Researcher: The binder is a nanobody, numbered straight along the chain shown rather than by an antibody scheme. These are the two starting sequences.
Target, the crossover junction endodeoxyribonuclease RusA from Fastidiosibacteraceae: MQYAFTTDYPPSVNNLYVTTKSGKKCLSKRHVKFRNQLYFDAVEQCGRVIKPITGDAKLIVLLSPPDNRVRDVDNALKSLFDGIKKARMINDDSQIKTLYVRMLAKKRGGSCSVKIKAIGASEHD
Starting nanobody: QVQLQESGGGLVQAGGSLRLSCAGSGRNLSRYARAWFRQAPGKEREFVSSISSDGSQTVYRDSVKGRFTIARDNAANAVYLQMNSLKPEDTAVYYCAARSRSESDLYWGQGTQVTVSS

In silico complex, binder last:
């Protein structure tokens, strides 16, 4: 089982949560928007309903930043992992046993290419 | 700004049909992908169907394949969901959505209730 899709550049993990007037921590609107956009892109591009990978998984991430600013790759990864988990592509981050991440040349608006597959999945499937 | 308005929901007996419509206003959505989601009480919102901006690719949740058909009419700025052979488990609030990665946006409607009695 595998999924491949392109979505928006993930927002920085900084300010991931905001504190409400009642003192509760909530996911920021920007990160909620990204989660929803990721799910939509995955379904639309994969041409099927998302079902979770239940075993070990390999994740390949290609990041095209929106500009030339210096960026920590791991700031984008936390938001991306959260989006992948919320989209029910996996149940837990611990399933990701192999991770490849590459920062590519900038692209106007930025983008993020995602491939996630079960370890040992056949190309015939 | 951009607004999506669902219509066509209602009460229908099992085996019946309904046609949902989603009109867009405030922007031409012809370059947007369009989709339908649904949410039953006490459950998470779930994907139902989507259609690409040019109409060439459609996706259906497995449980609705062969019963539901998504279509778009770009001149009317609208997307539709024809629902046939309805089952009680199809009971939910149905939401339409529009997505553009080039605009970095995603819009939702307010939902329309579909109730299928046995």
């Amino acid at each position: 089982m595998q999924y491949a899709f392109t979505t928006d550049y993930p927002p920085s993990v900084n300010n991931l949560y905001v504190t409400t007037k009642s003192g509760k921590k909530c996911l920021s609107k920007r990160h909620v928007k990204f989660r929803n956009q990721l799910y939509f892109d995955a379904v639309e591009q994969c041409g099927r309903v998302i079902k979770p990978i239940t075993g070990d998984a390999k994740l390949i991430v290609l990041l095209s930043p929106p500009d030339n600013r210096v960026r920590d790759v791991d700031n984008a990864l936390k938001s991306l992992f959260d989006g992948i988990k919320k989209a029910r592509m996996i149940n837990d981050d611990s399933q990701i046993k192999t991770l490849y991440v590459r920062m590519l040349a900038k692209k106007r608006g930025g983008s993020c290419s995602v491939k996630i597959k079960a370890i040992g999945a056949s190309e015939h499937d | 700004q951009v607004q999506l308005q669902e219509s066509g929901g209602g009460l229908v007996q099992a085996g019946g049909s309904l046609r949902l419509s989603c009109a867009g206003s405030g922007r031409n959505l012809s370059r947007y992908a369009r989709a339908w989601f649904r949410q039953a009480p006490g459950k998470e919102r779930e994907f139902v169907s989507s259609i690409s901006s040019d109409g060439s690719q459609t996706v259906y949740r497995d449980s609705v394949k062969g019963r539901f058909t998504i279509a778009r009419d770009n001149a009317a700025n609208a997307v539709y969901l024809q629902m046939n052979s309805l089952k009680p488990e199809d009971t939910a609030v149905y939401y339409c959505a529009a997505r553009s990665r080039s605009e970095s946006d995603l819009y939702w409607g307010q939902g329309t209730q579909v109730t299928v009695s046995s």
Where does the nanobody sit?

Modeller: On a target helix that displays N36, Q37, Y39, F40, D41, V43 and E44, with the nearby loops around D8, G47 to V49 and G109 to G110. In the starting design, binder R99 forms salt bridges with target D8 and D41, binder L106 and A35 pack on target F40, and binder V59 packs on target G47 and R48. All of this, structures and outcomes alike, comes from a structure prediction model, not from measurement, and real binding may differ.

Researcher: The first step makes three swaps, R34M + D105S + L106A. What do those residues do in the parent?

Modeller: R34, in CDR1, lightly touches target F40. In CDR3, D105 grazes target K33 and Q37, while L106 packs on target N36, Q37 and F40. Predicted binding is essentially unchanged, so the parent stays. M34 still brushes F40, S105 hydrogen-bonds to K33, and A106 packs only on Q37, with a backbone hydrogen bond to it. The new hydrogen bonds may offset the packing lost with the smaller alanine.

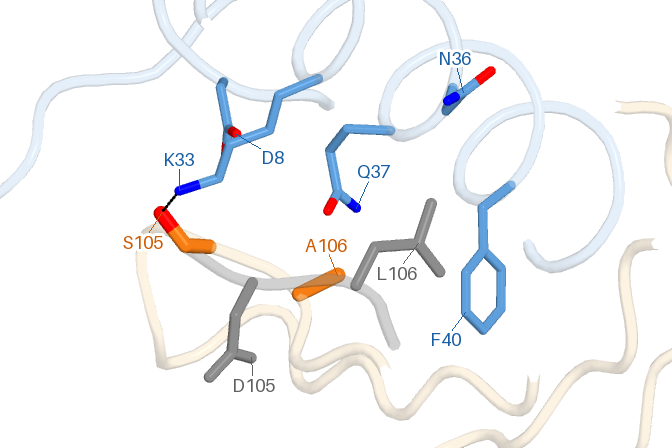
Binder swaps L106A and D105S, with old side chains in gray, new ones in orange and target residues including K33, N36, Q37 and F40 in blue. Only one of the repeated predictions is pictured each time, with dashes for its possible hydrogen bonds; a bond that most other predictions lack is treated as absent in the text.

Researcher: Next, A33T + V59Y + R101M on the same parent?

Modeller: A33 packs on target F40 and E44, V59 in CDR2 on target G47 and R48, and R101 in CDR3 on target T7 and D41. The trio is predicted to diminish binding sharply, and the parent stands. The model finds no placement it trusts, so there are no new contacts to read. Tyrosine is much larger than valine and may not fit at 59, but the three swaps can't be separated.

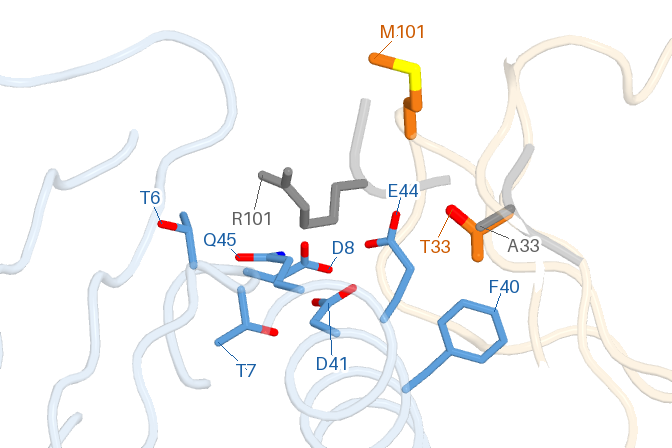
Binder swaps R101M and A33T, laid onto the earlier design's pose, near target T7, F40, D41 and E44.

Researcher: What about R99S + R101Q + S104R, all in CDR3?

Modeller: R99 holds the salt bridges to target D8 and D41 and packs on target Q37 and F40. R101 packs on T7 and D41. S104 hydrogen-bonds to D8, and its backbone does so to K33 and Q37. The calculation strongly disfavors this combination, which leaves the parent in place and yields no reliable pose. Serine carries no charge, so it cannot replace the salt bridges of R99; that is a likely contributor, not a proven one.

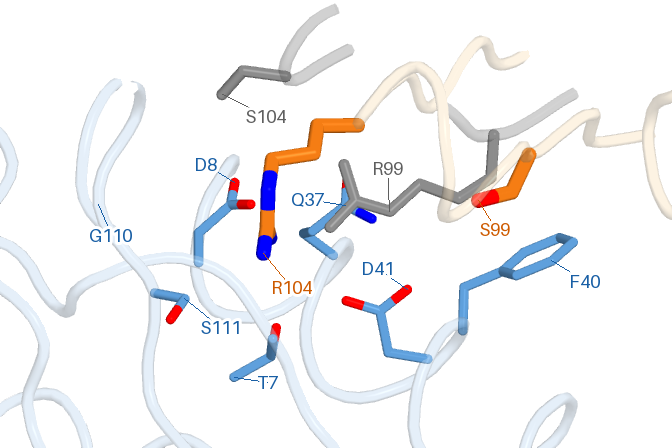
Binder swaps R99S and S104R, near target D8, Q37, F40 and D41.

Researcher: And S50T + V59A + L106D?

Modeller: S50, in CDR2, only grazes target V43 and E44. V59 packs on G47 and R48, and L106 on N36, Q37 and F40. Predicted binding is greatly reduced, the parent is kept, and the interface can't be placed with confidence. Aspartate puts a charge where a greasy side chain packed, which probably hurts, though alanine at 59 could matter too.

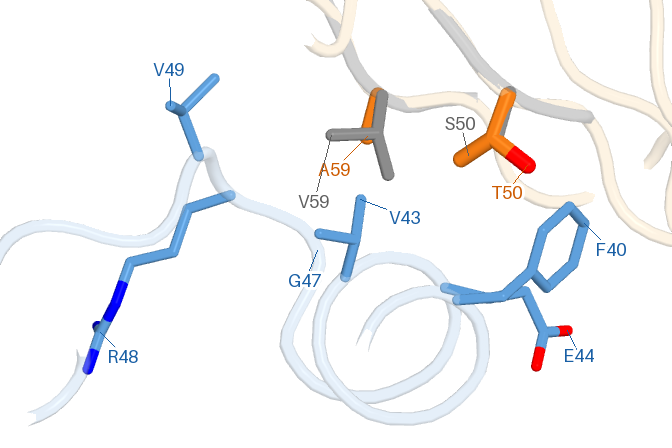
Binder swaps V59A and S50T, laid onto the earlier design's pose, near target V43, E44, G47 and R48.

Researcher: Now V59S + A97L + R99E. How does that go?

Modeller: V59 and R99 have the contacts already described, and A97, in CDR3, sits lightly against target F40. This step is predicted to impair binding severely, so the parent remains. Again no dependable pose emerges. Glutamate reverses the charge facing target D8 and D41, so repulsion is a reasonable inference.

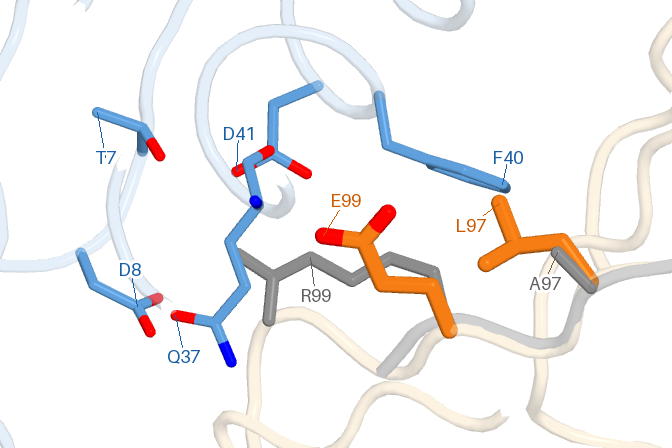
Binder swaps R99E and A97L, laid onto the earlier design's pose, near target D8, Q37, F40 and D41.

Researcher: Four swaps this time: S50R + R99Y + S104T + D105Y.

Modeller: They replace a light contact at S50, the salt bridges of R99, the hydrogen bonds of S104 and the slight touch of D105 on target K33 and Q37. Binding is predicted to drop steeply, and the parent doesn't change. No new contacts can be trusted. Tyrosine at 99 can still pack but has no positive charge for the two aspartates, which may be part of the problem.

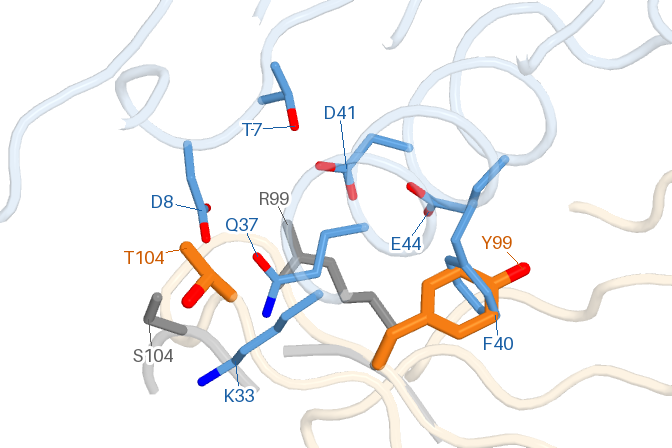
Binder swaps R99Y and S104T, laid onto the earlier design's pose, near target D8, K33, Q37 and D41.

Researcher: Then A97V + R99V + R101H + D105L?

Modeller: A97 lightly touches target F40, R99 bridges D8 and D41, R101 packs on T7 and D41, and D105 grazes K33 and Q37. The calculation disfavors the set by a wide margin; the parent holds, with no credible pose for the variant. Valine at 99 also lacks the charge for those salt bridges. That says nothing definite about the other three swaps.

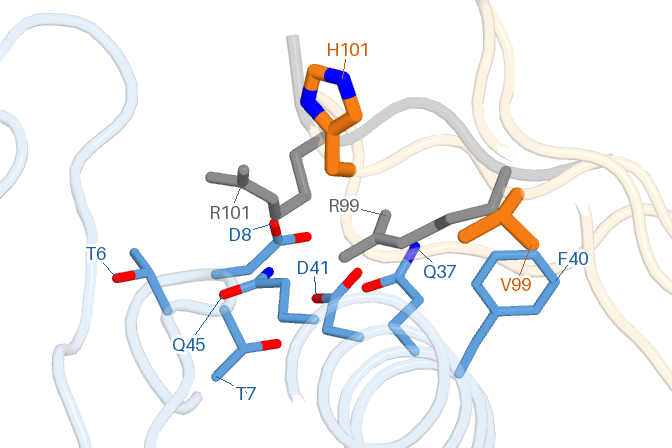
Binder swaps R101H and R99V, laid onto the earlier design's pose, near target T7, D8, D41 and Q45.

Researcher: What happens with A33P + A97V + D105R?

Modeller: The old residues are A33 on target F40 and E44, A97 lightly on F40, and D105 lightly on K33 and Q37. Predicted binding is improved, and all three swaps are carried into a new parent. P33 keeps both of its contacts, V97 now packs properly on F40, and R105 grazes D8 and Q37. Elsewhere, V59 also reaches target V49. Valine's larger greasy surface against F40 is a plausible gain, but no swap is tested alone.

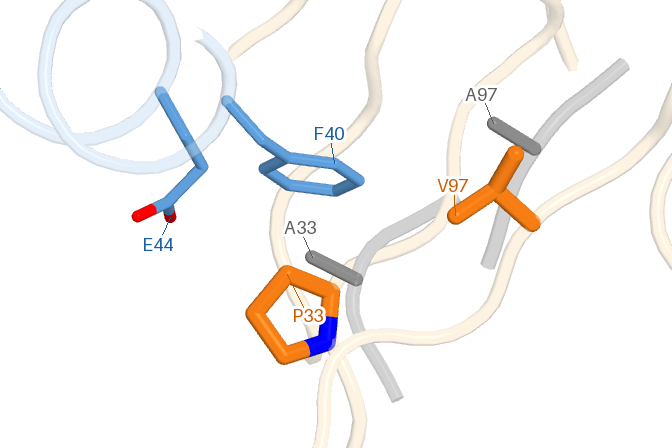
Binder swaps A33P and A97V, near target F40 and E44.

Researcher: From that parent, V59L + R101Y + R105Y?

Modeller: V59 now packs on target V43, G47, R48 and V49, R101 has a salt bridge with D41, and R105 is a light contact. The step is predicted to diminish binding heavily, and the parent is retained. No firm pose is available. Leucine is larger than valine and may crowd position 59, though either tyrosine could also be at fault.

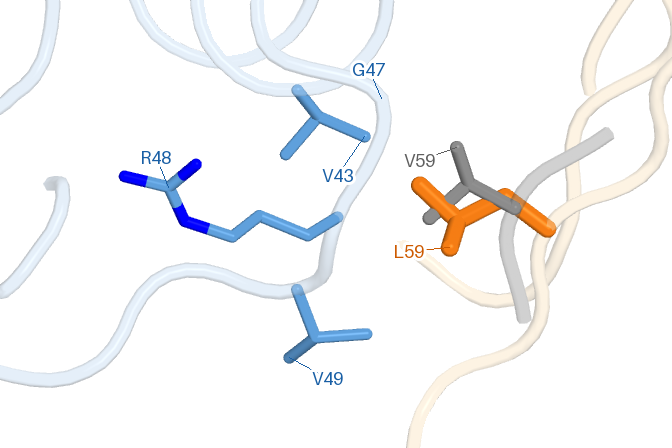
Binder swap V59L, near target V43, G47, R48 and V49.

Researcher: Does A35L + V97I + R99K behave differently, given that lysine is also positive?

Modeller: A35 and V97 both pack on target F40, and R99 keeps its salt bridges to D8 and D41. Predicted binding is far weaker, the parent survives, and the pose is again unreliable. Lost charge can't be the reason here. The extra bulk of leucine at 35 is one possibility, but the step doesn't isolate it.

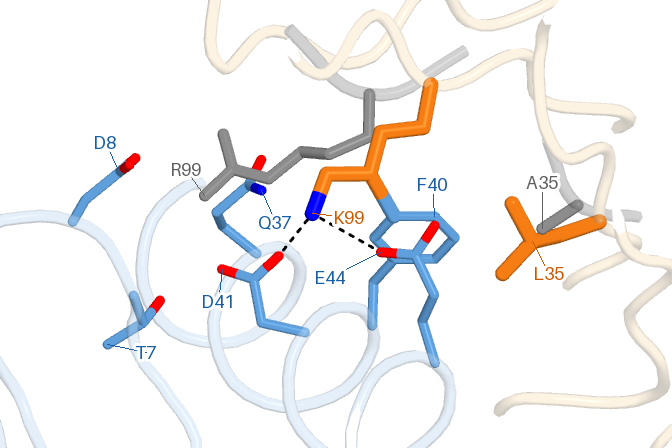
Binder swaps R99K and A35L, near target D8, Q37, F40 and D41.

Researcher: R34T + S52F + R99T + L106V is next.

Modeller: R34 touches target F40 lightly and S52, in CDR2, touches E44 lightly; R99 and L106 carry much more contact. The combination is strongly disfavored by the calculation, so the parent is untouched, and no pose deserves confidence. Threonine at 99 is uncharged and can't make the salt bridges, a probable part of the loss.

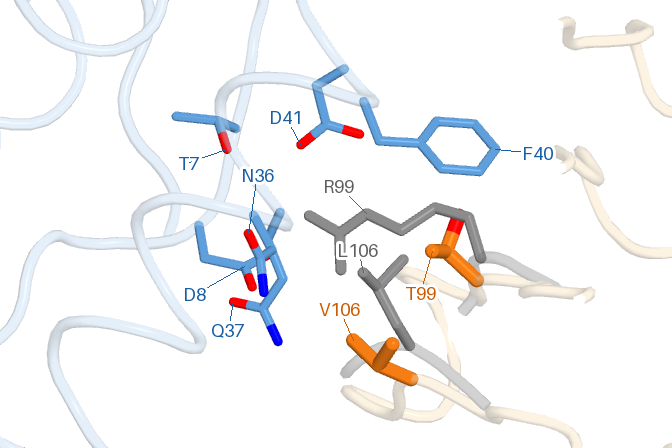
Binder swaps R99T and L106V, laid onto the earlier design's pose, near target D8, N36, F40 and D41.

Researcher: And P33V + R34N + S50M + S52D, which leaves CDR3 alone?

Modeller: P33 packs on target F40 and E44, while R34, S50 and S52 make only light contacts. Predicted binding is about level, and the parent is kept. V33 holds the same two contacts, and M50 now packs on F40, V43 and E44, but N34 and D52 have no lasting contact. Methionine's added greasy surface may be balancing those small losses.

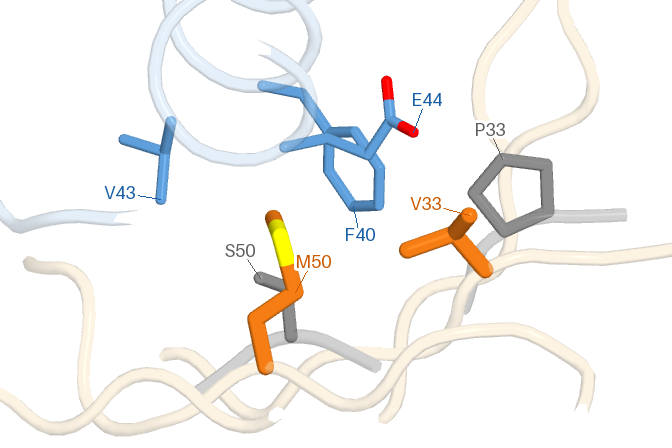
Binder swaps P33V and S50M, near target F40, V43 and E44.

Researcher: How about V97A + R101L + L106F?

Modeller: V97 packs on target F40, R101 bridges D41, and L106 packs on N36, Q37 and F40. The calculation sees no real difference, so the parent stays. A97 loses its contact, L101 gives up the salt bridge to pack on T7, and F106 keeps Q37 and F40. S50 now packs on F40. Packing gains may offset the lost charge pair.

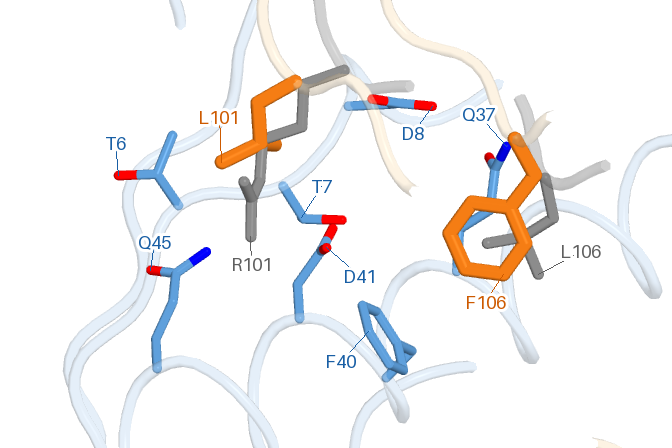
Binder swaps R101L and L106F, near target T7, Q37, F40 and D41.

Researcher: Try S52N + R99H + S104I + L106T.

Modeller: S52 is a light contact, and R99 and L106 are as before. S104 hydrogen-bonds through its backbone to target Q37 and through its side chain to the backbone of G109. Predicted binding falls sharply, and the parent remains. Here the contacts can be read: H99 hydrogen-bonds to Q37 and D41 but loses both salt bridges, I104 only packs on G109, T106 hydrogen-bonds to Q37, and V97 loses F40. R101 gains a salt bridge with D8, evidently not enough. Histidine is a weaker positive partner than arginine, which may contribute.

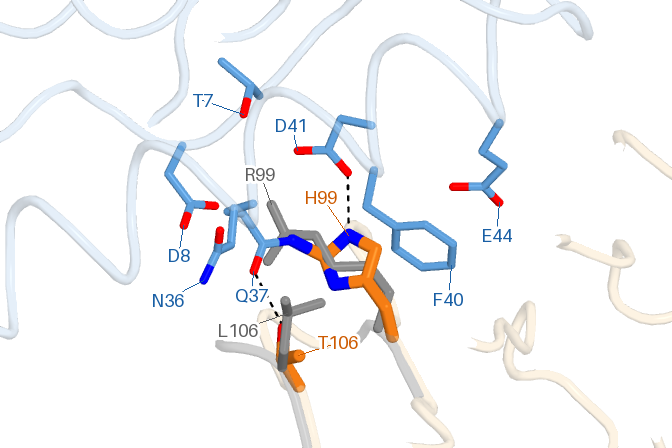
Binder swaps R99H and L106T, near target D8, Q37, F40 and D41.

Researcher: What do R34M + Q57P + R105V do?

Modeller: R34 touches target F40 lightly, Q57 in CDR2 touches E44 and G47, and R105 touches D8 and Q37. The trio is predicted to boost binding, and M34, P57 and V105 join the parent. Yet each new residue makes the same light contacts as the old one, so the contacts don't explain the gain.

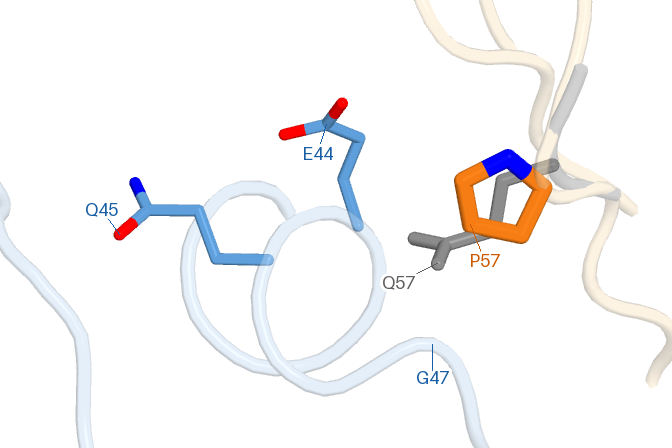
Binder swap Q57P, near target E44, Q45 and G47.

Researcher: And S53A + S100N + V105R + L106I on top of that?

Modeller: S53 and S100 have no steady contact, V105 is a light one, and L106 packs on target N36, Q37 and F40. The calculation favors this step, and all four swaps are kept. I106 packs only on Q37, and A53, N100 and R105 touch nothing steadily. Elsewhere, F37 gains N36, and S104 packs on G109 and its side chain also bonds to the backbone of G110, while its own backbone bond to Q37 goes. Those gains may help, but the direct contacts don't clearly account for the result.

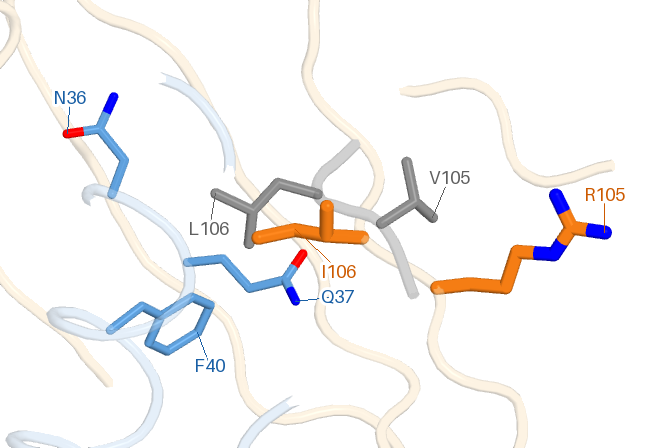
Binder swaps L106I and V105R, near target N36, Q37 and F40.

Researcher: So which design is best overall?

Modeller: This last parent, predicted to bind far better than the start. It carries A33P + R34M + S53A + Q57P + A97V + S100N + D105R + L106I.
Final nanobody: QVQLQESGGGLVQAGGSLRLSCAGSGRNLSRYPMAWFRQAPGKEREFVSSISADGSPTVYRDSVKGRFTIARDNAANAVYLQMNSLKPEDTAVYYCVARNRSESRIYWGQGTQVTVSS

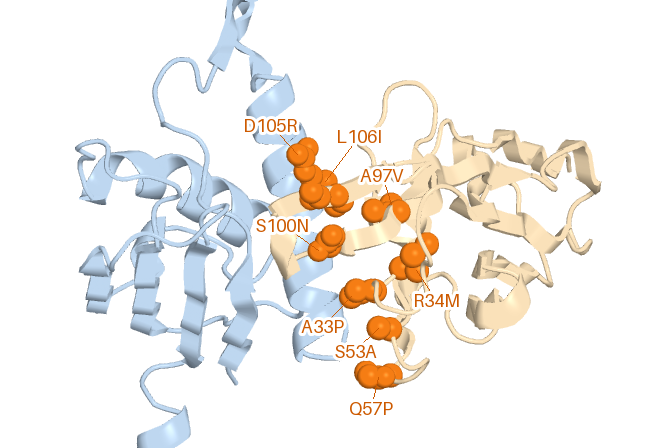
The whole final complex, with the target in pale blue, the binder in pale orange and the side chains that differ from the start as orange spheres.

Researcher: What does this target want from a binder?

Modeller: The predictions favor arginine at 99, facing target D8 and D41. Every replacement tried there, lysine and histidine included, comes with a steep loss, though always alongside other swaps. Avoid an acid there above all.

Around target F40, they favor compact, mostly greasy side chains: proline or valine at 33, alanine at 35 and valine at 97. Position 59 seems to want valine beside G47 to V49; smaller, larger and polar substitutes all appear in failed steps, never alone. At 106, isoleucine sits in the best design, and alanine and phenylalanine are tolerated in company; aspartate and threonine are poor bets.

Serine at 104 suits the G109 to G110 backbone, but its replacements always coincide with a change at 99. Arginine at 101 can pair with D41 and E44, yet leucine is tolerated once. Positions 34 and 105 look more forgiving. Framework F37, E44, F47 and W108 also make contacts, but no step tests them.